# Shaping a minibinder against the copper chaperone PCu(A)C

The target is PCu(A)C, a copper chaperone from Balneatrix alpica; the sequence used may be one domain of the protein. Its site combines a proline-rich loop with strands that carry methionines, histidines and charged side chains.

Target sequence: MLKPLFNAALLCSAFLSASALAEVHITDAALRAIPPGAPNTAAFMTLHNDGDQAQVLVEVKVSQLAVKSVELHESSIQDGTMQMRQLQALEIPAKGEVTLQPGGLHVMLIGLQEALSQPQYEFTLVWASGDQQSVLVPVKEINKAEHSHSH

Starting minibinder, 92 residues: MEILFESKEYFDKYGDTATYEFVDEDDPDVISTINVKIKDDKITLFYFGDEDPEKIKEQVKKVIKELKEKLGDDDIEDKVVVYAGGYLDFLQ

Backbone model:
Amino acid sequence: MLKPLFNAALLCSAFLSASALAEVHITDAALRAIPPGAPNTAAFMTLHNDGDQAQVLVEVKVSQLAVKSVELHESSIQDGTMQMRQLQALEIPAKGEVTLQPGGLHVMLIGLQEALSQPQYEFTLVWASGDQQSVLVPVKEINKAEHSHSH
Amino acid sequence: MEILFESKEYFDKYGDTATYEFVDEDDPDVISTINVKIKDDKITLFYFGDEDPEKIKEQVKKVIKELKEKLGDDDIEDKVVVYAGGYLDFLQ
């Protein structure tokens, strides 16, 4: 019987058309609140790629802040030892997501020359394609990773 | 408990700051961070993370040990000030 499958196929076709144009979107963005005078902080977010192509994040800018550097970092456990390293780029797989969180992937703000006086800051994500994307990142108290809820 | 070492490059690259992260072996989702600021012969440790005073104390000791090696100075405790928001009294 083709009628039930045909109706489901029409609905799927409508959604597939919309989904085929999906791009990276950001949820759960937060900039860790720090006391005045602290030189470094980190930002976290979840990046969702609903598209058919991997997207590569190559730079993050926070033009509202006087800061010496904004870097992509990864913390991981290797042979029972925690290690941190700077990344030159971060790939968001096609049809996948990447979570930046404490103890894992994160955006480091290094050498802050001013206090975090605003409730939120605009982050500019620079993609390998040359596209730029802005996201408002609220300042929050962050003491624990939250990725356990996404499973 | 493990010390997350930021590479020695932090001091070499930026001169006067470092970041150390700690993961609890029993709860790896709990992360503590110590920022180091060195200025005017003063070493300030800014603590962010788990509010457990015993964990804070142990993590501060580990950072001081690392700083002694990086700075080549075995006697820096007189220069160290720890800031943990409202938690400084737990370091007695």

All structures and binding outcomes here are computed, not measured. Each design is made from, and compared with, the parent sequence, meaning the best one so far.

## The binder's first strands and helix

Per the model, binding after p.Glu2Arg + p.Asp27Pro moves neither up nor down. Binder position 2, in the first strand, and position 27, in a loop, make no steady target contact before or after, which probably explains their tolerance. The parent sequence stays.

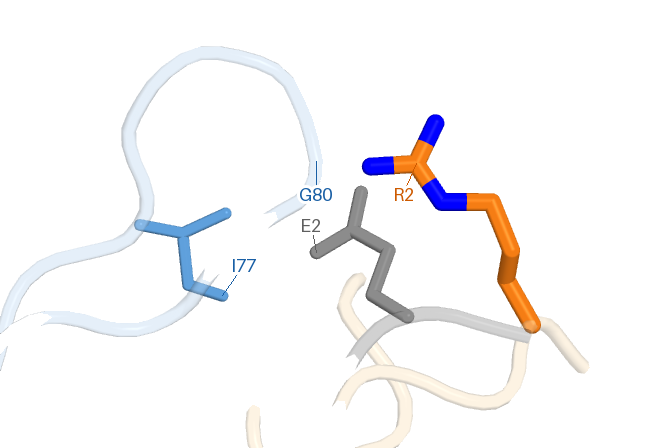
Binder replacement p.Glu2Arg with target Ile77 and Gly80, the old binder laid onto the new pose (old side chain gray, new orange, target blue). Dashes in these pictures mark polar contacts in a single prediction; some don't hold up in repeat predictions, and the text doesn't count them.

The binder is changed by p.Leu4Ala + p.Tyr10Ile, and predicted binding is enhanced. In the helix, Tyr10 has no steady partner, whereas Ile10 rests against target His73 and Ile110. In the first strand, Leu4 only grazes target Met82, while Ala4 packs against it. Smaller nonpolar side chains may let the surfaces fit more closely, though neither replacement is tested alone. Both enter the parent sequence.

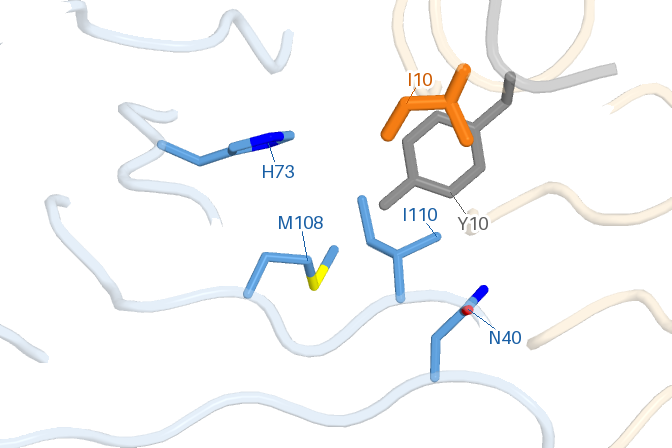
Binder p.Tyr10Ile with target Asn40, His73, Met108 and Ile110.

With p.Tyr14Phe + p.Ala18Leu, binding drops, per the model. Binder Tyr14, in the helix, lies against target Lys68 and Ile110 and hydrogen-bonds to Ser69 and Glu71; binder Ala18, in the second strand, brushes target Asn40. The design cannot be placed reliably on the target, so contacts cannot separate the lost hydroxyl from the added bulk. It is set aside.

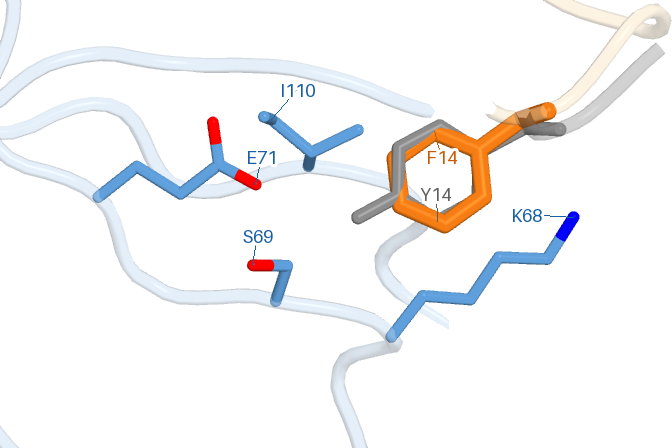
Binder p.Tyr14Phe with target Lys68, Ser69, Glu71 and Ile110.

When it comes to p.Ala4Leu + p.Thr17Gln, predicted binding gets far worse. In the parent sequence, Ala4 meets target Met82, and second-strand Thr17 hydrogen-bonds to target Asn40. Both replacements lengthen a side chain and might crowd these contacts, but no dependable pose is available to check. Neither is kept.

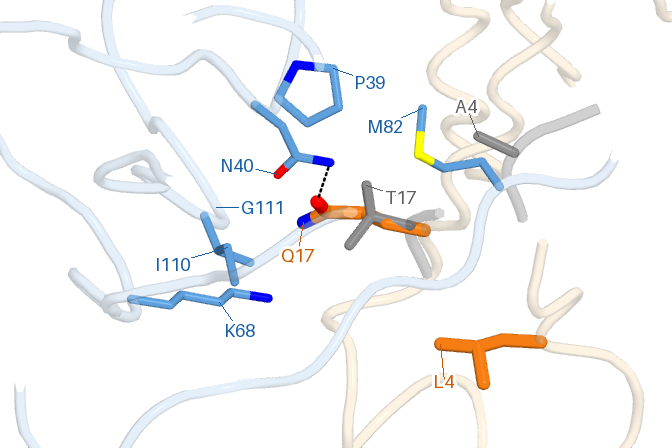
Binder p.Ala4Leu + p.Thr17Gln with target Pro39, Asn40, Lys68 and Met82.

## Charged and nonpolar contacts across the site

Following p.Lys13Tyr + p.Asn35His + p.Phe48Asp, the modelled complex is far less stable. In the parent sequence, helix residue Lys13 forms a salt bridge with target Glu71. Binder Asn35, in the third strand, touches target Pro39 and hydrogen-bonds to the Asn40 backbone, while binder Phe48, in the fourth, covers target Arg32 and Ile34. Removing the positive charge, enlarging the asparagine or charging a nonpolar contact could each do harm. The design lacks a trustworthy pose and is dropped.

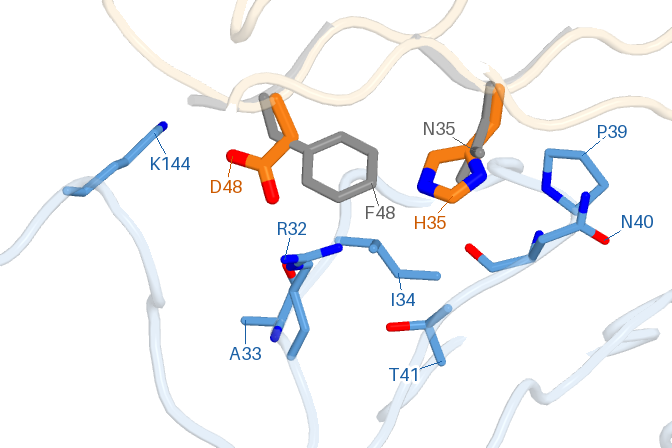
Binder p.Asn35His + p.Phe48Asp with target Arg32, Ile34, Pro39 and Asn40.

Predicted affinity for p.Phe5Glu + p.Ile10Lys + p.Ala18Thr goes down sharply. Binder Phe5 only skims target Met82, Gln83 and Met84, as binder Ala18 does target Asn40, but binder Ile10 sits against target His73 and Ile110. Charges at positions 5 and 10 may be costly to strip of water beside such largely nonpolar partners. With no reliable pose, the cause stays open, and the parent sequence stands.

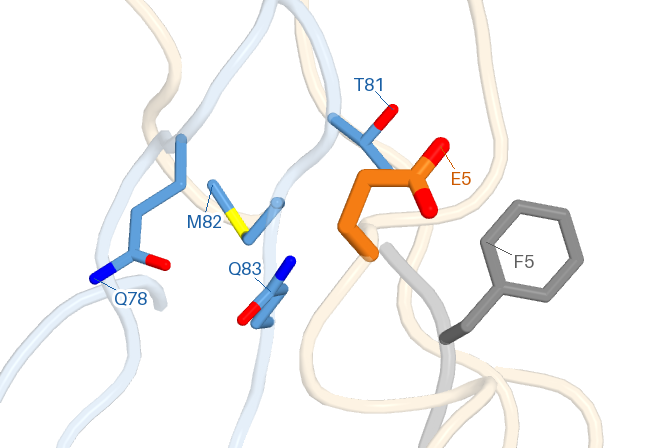
Binder p.Phe5Glu, laid onto the earlier design's pose, with target Gln78, Thr81, Met82 and Gln83.

Per the model, binding after p.Tyr14Arg + p.Glu51Ile moves downward. Binder Glu51, in a loop, scarcely reaches target Ala145, so the well-connected Tyr14 is the likelier loss. Arginine removes the ring lying on target Ile110 and could bring a like charge near target Lys68, although the new placement is uncertain. The design is discarded.

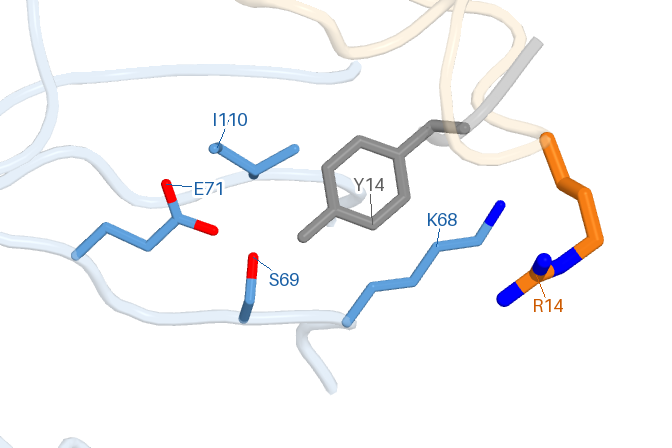
Binder p.Tyr14Arg with target Lys68, Ser69, Glu71 and Ile110.

The binder is changed by p.Lys13Arg + p.Tyr14Glu, and what follows is severe impairment of predicted binding. Arginine could in principle preserve the salt bridge to target Glu71, but glutamate at binder position 14 gives up the ring and may repel that same residue. No convincing pose emerges to test this, and the parent sequence remains.

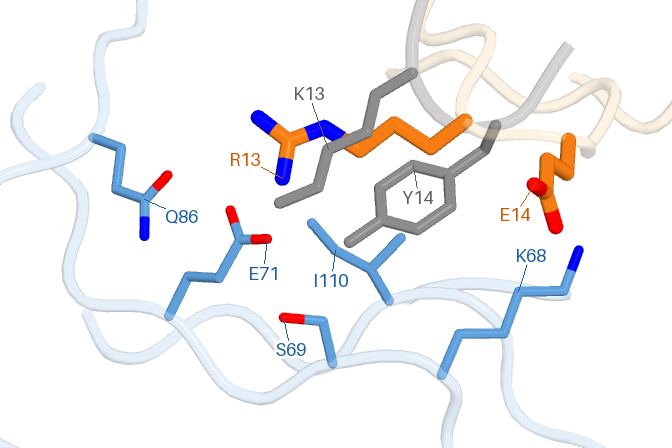
Binder p.Lys13Arg + p.Tyr14Glu, laid onto the earlier design's pose, with target Lys68, Glu71, Gln86 and Ile110.

With p.Ile31Met + p.Glu51Ala, binding holds steady, per the model. At binder loop position 31, methionine leans on target Pro102 as isoleucine does, one nonpolar side chain standing in for another. Binder position 51 loses its faint touch on target Ala145, and binder Phe48 gains contact with target Ala38. Neither replacement is adopted.

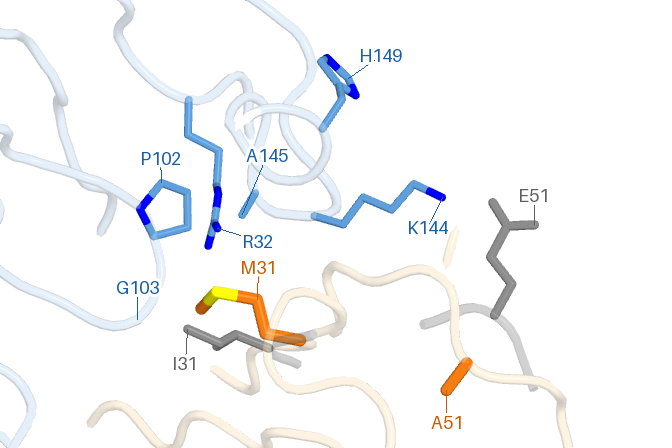
Binder p.Ile31Met + p.Glu51Ala with target Arg32, Pro102, Lys144 and Ala145.

As for p.Lys13Leu + p.Asp27Glu + p.Tyr83Met, predicted binding gets worse. Binder Leu13 cannot form the salt bridge to target Glu71 and finds no other steady partner, though binder Thr17 gains contact with target Pro39. Binder positions 27 and 83 have no steady contact in either design, so the lost charge pair is the probable cause. The parent sequence is retained.

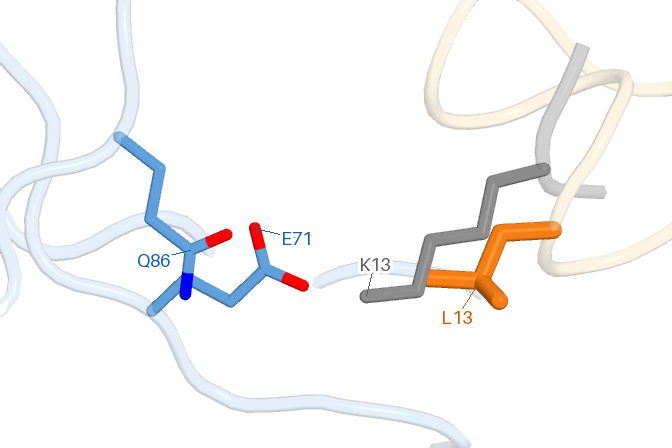
Binder p.Lys13Leu with target Glu71 and Gln86.

## The target's proline-rich loop and methionine-bearing strand

Following p.Phe5Leu + p.Phe46Tyr, the modelled complex is more stable. Binder Leu5 settles onto target Met82, Gln83 and Met84, which phenylalanine only skims. In the binder's fourth strand, Tyr46 keeps the ring's contact with target Gly37, Ala38 and Pro39 and adds a hydrogen bond to the Gly37 backbone. Either the closer fit or the new bond could account for the gain, and both replacements join the parent sequence.

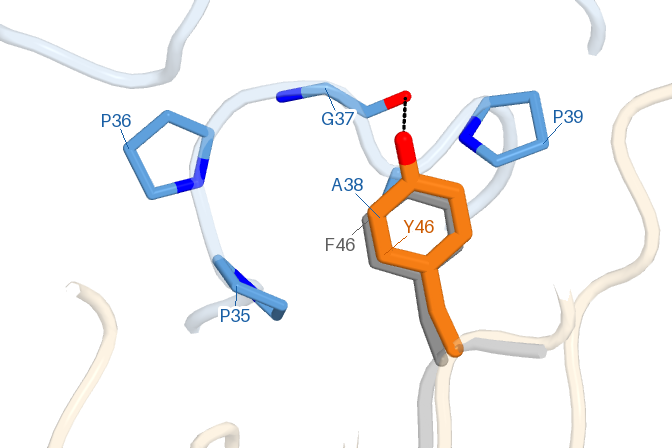
Binder p.Phe46Tyr with the target loop from Pro35 to Pro39.

Predicted affinity for p.Glu9Asp + p.Glu51Lys stays about the same. In the binder's helix, the shorter Asp9 does what Glu9 does, touching target Arg85 and hydrogen-bonding to the Gln86 backbone. Binder position 51 has no steady partner with either charge. New contacts from binder Ile10 to target Met108 and from the binder Ile31 backbone to target Arg32 bring no evident benefit, and the parent sequence is unchanged.

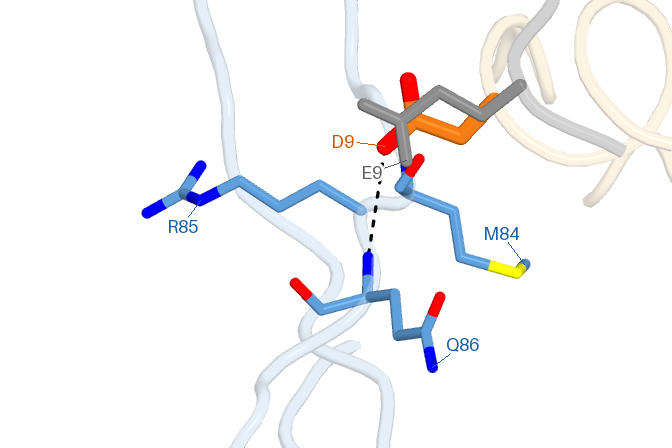
Binder p.Glu9Asp with target Met84, Arg85 and Gln86.

## Around target Glu71, Arg32 and Gly37

Per the model, binding after p.Lys13Ala + p.Glu51Lys moves downward. Binder Ala13 loses the salt bridge to target Glu71, and binder Glu9 loses its hydrogen bond to target Gln86. Because Lys51 makes no steady contact and is tolerated in the preceding design, position 13 is the likely cause, as with leucine earlier. Neither replacement is carried forward.

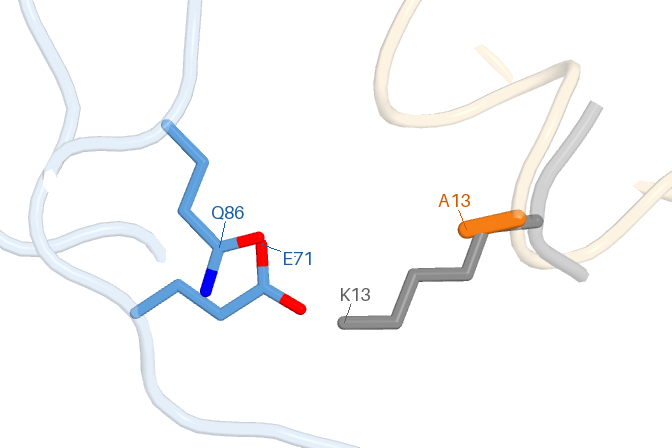
Binder p.Lys13Ala with target Glu71 and Gln86.

The binder is changed by p.Glu6Gln + p.Tyr14Ile, and predicted binding is greatly impaired. Binder position 6 stays in only light contact around target Met82 and Met84. Binder Ile14 touches target Lys68 and Ile110 but lacks tyrosine's hydrogen bonds to Ser69 and Glu71. Contacts also shift elsewhere: binder Glu9 leaves target Arg85, and binder Tyr46 takes over from Tyr83 at target Pro35. A branched side chain may substitute poorly for a flat ring, though its effect is not isolated. The parent sequence stays.

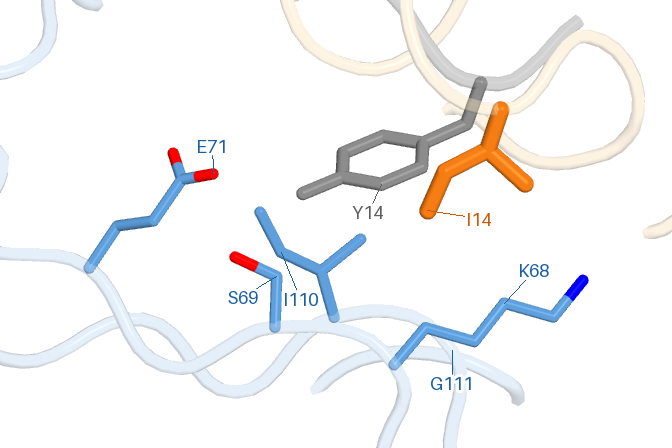
Binder p.Tyr14Ile with target Lys68, Ser69, Glu71 and Ile110.

With p.Tyr14Phe + p.Ile31Tyr + p.Phe48Leu, binding rises, per the model. Binder Phe14 gives up the hydrogen bonds yet lies against target Lys68, Ser69 and Ile110. The larger Tyr31 keeps the contact with target Pro102 and extends to Arg32, Lys144 and Ala145. Binder Leu48 retains target Ile34 and Pro35 and engages Arg32 through packing and a hydrogen bond from its own backbone. Binder Thr33 also closes on target Arg32, while binder Asn35 loses its bond to the target Asn40 backbone.

All three replacements enter the parent sequence, and none can be credited alone. The result suggests that the ring at position 14 matters more than its hydroxyl. The earlier setback with Phe14 may therefore stem from p.Ala18Leu, unless gains elsewhere mask a cost here.

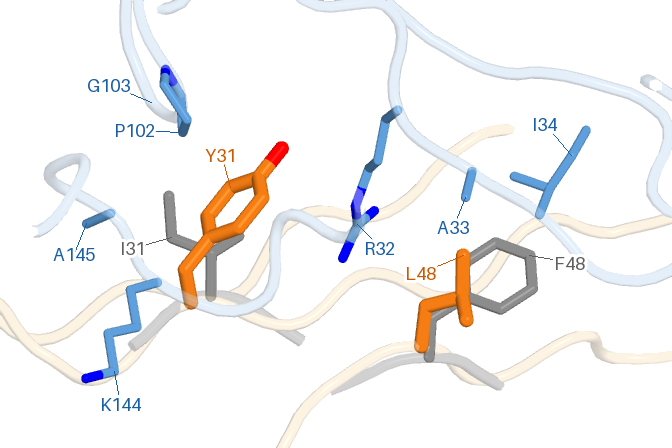
Binder p.Ile31Tyr + p.Phe48Leu with target Arg32, Ile34, Pro102, Lys144 and Ala145.

When it comes to p.Ile3Lys + p.Tyr46Phe, predicted binding stays about where it was. Binder position 3 loses only glancing contact with target Ile77 and Met82, and binder Ile10 parts from target Met108. Binder Phe46 gives up the hydrogen bond to target Gly37 but still covers Gly37 to Pro39 and adds Pro35. That bond thus appears dispensable, hinting that Leu5 matters more in the earlier pair. The parent sequence is kept.

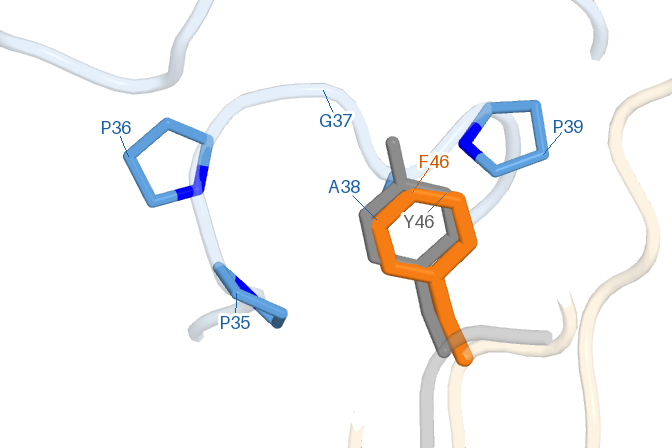
Binder p.Tyr46Phe with the target loop from Pro35 to Pro39.

## The whole interface

The best design carries p.Leu4Ala + p.Phe5Leu + p.Tyr10Ile + p.Tyr14Phe + p.Ile31Tyr + p.Phe46Tyr + p.Phe48Leu. It is predicted to bind far better than the starting minibinder, and its interface is modelled with confidence.

Final sequence: MEIALESKEIFDKFGDTATYEFVDEDDPDVYSTINVKIKDDKITLYYLGDEDPEKIKEQVKKVIKELKEKLGDDDIEDKVVVYAGGYLDFLQ

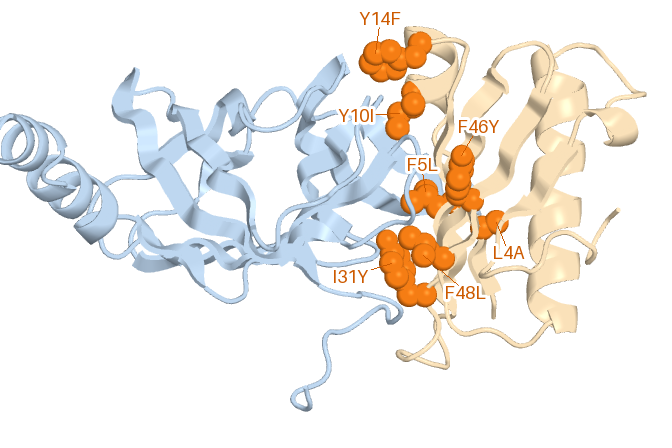
The final complex, with the target pale blue, the binder pale orange and side chains that differ from the start as orange spheres.

On the binder's helix, the predictions favor a compact nonpolar residue at position 10 against target His73, Met108 and Ile110, a lysine at 13 paired with target Glu71, and an aromatic ring at 14 over target Lys68, Ser69 and Ile110. Either acidic residue serves at binder position 9.

Along the binder's strands and loops, they favor Ala4 and Leu5 near target Met82, either tyrosine or phenylalanine at 46 on the proline-rich loop, and Tyr31 with Leu48 around target Arg32. Binder Thr17, Ala18, Thr19 and Asn35 meet target Asn40 and appear best left small. Most of these preferences are inferred from replacements made together.

The predictions disfavor designs that remove the positive charge at binder position 13 or the ring at 14, add bulk beside target Asn40, or put charges at binder positions 5, 10 and 48. Changes at binder positions 2, 3, 27 and 51, which have little or no target contact, appear to offer little.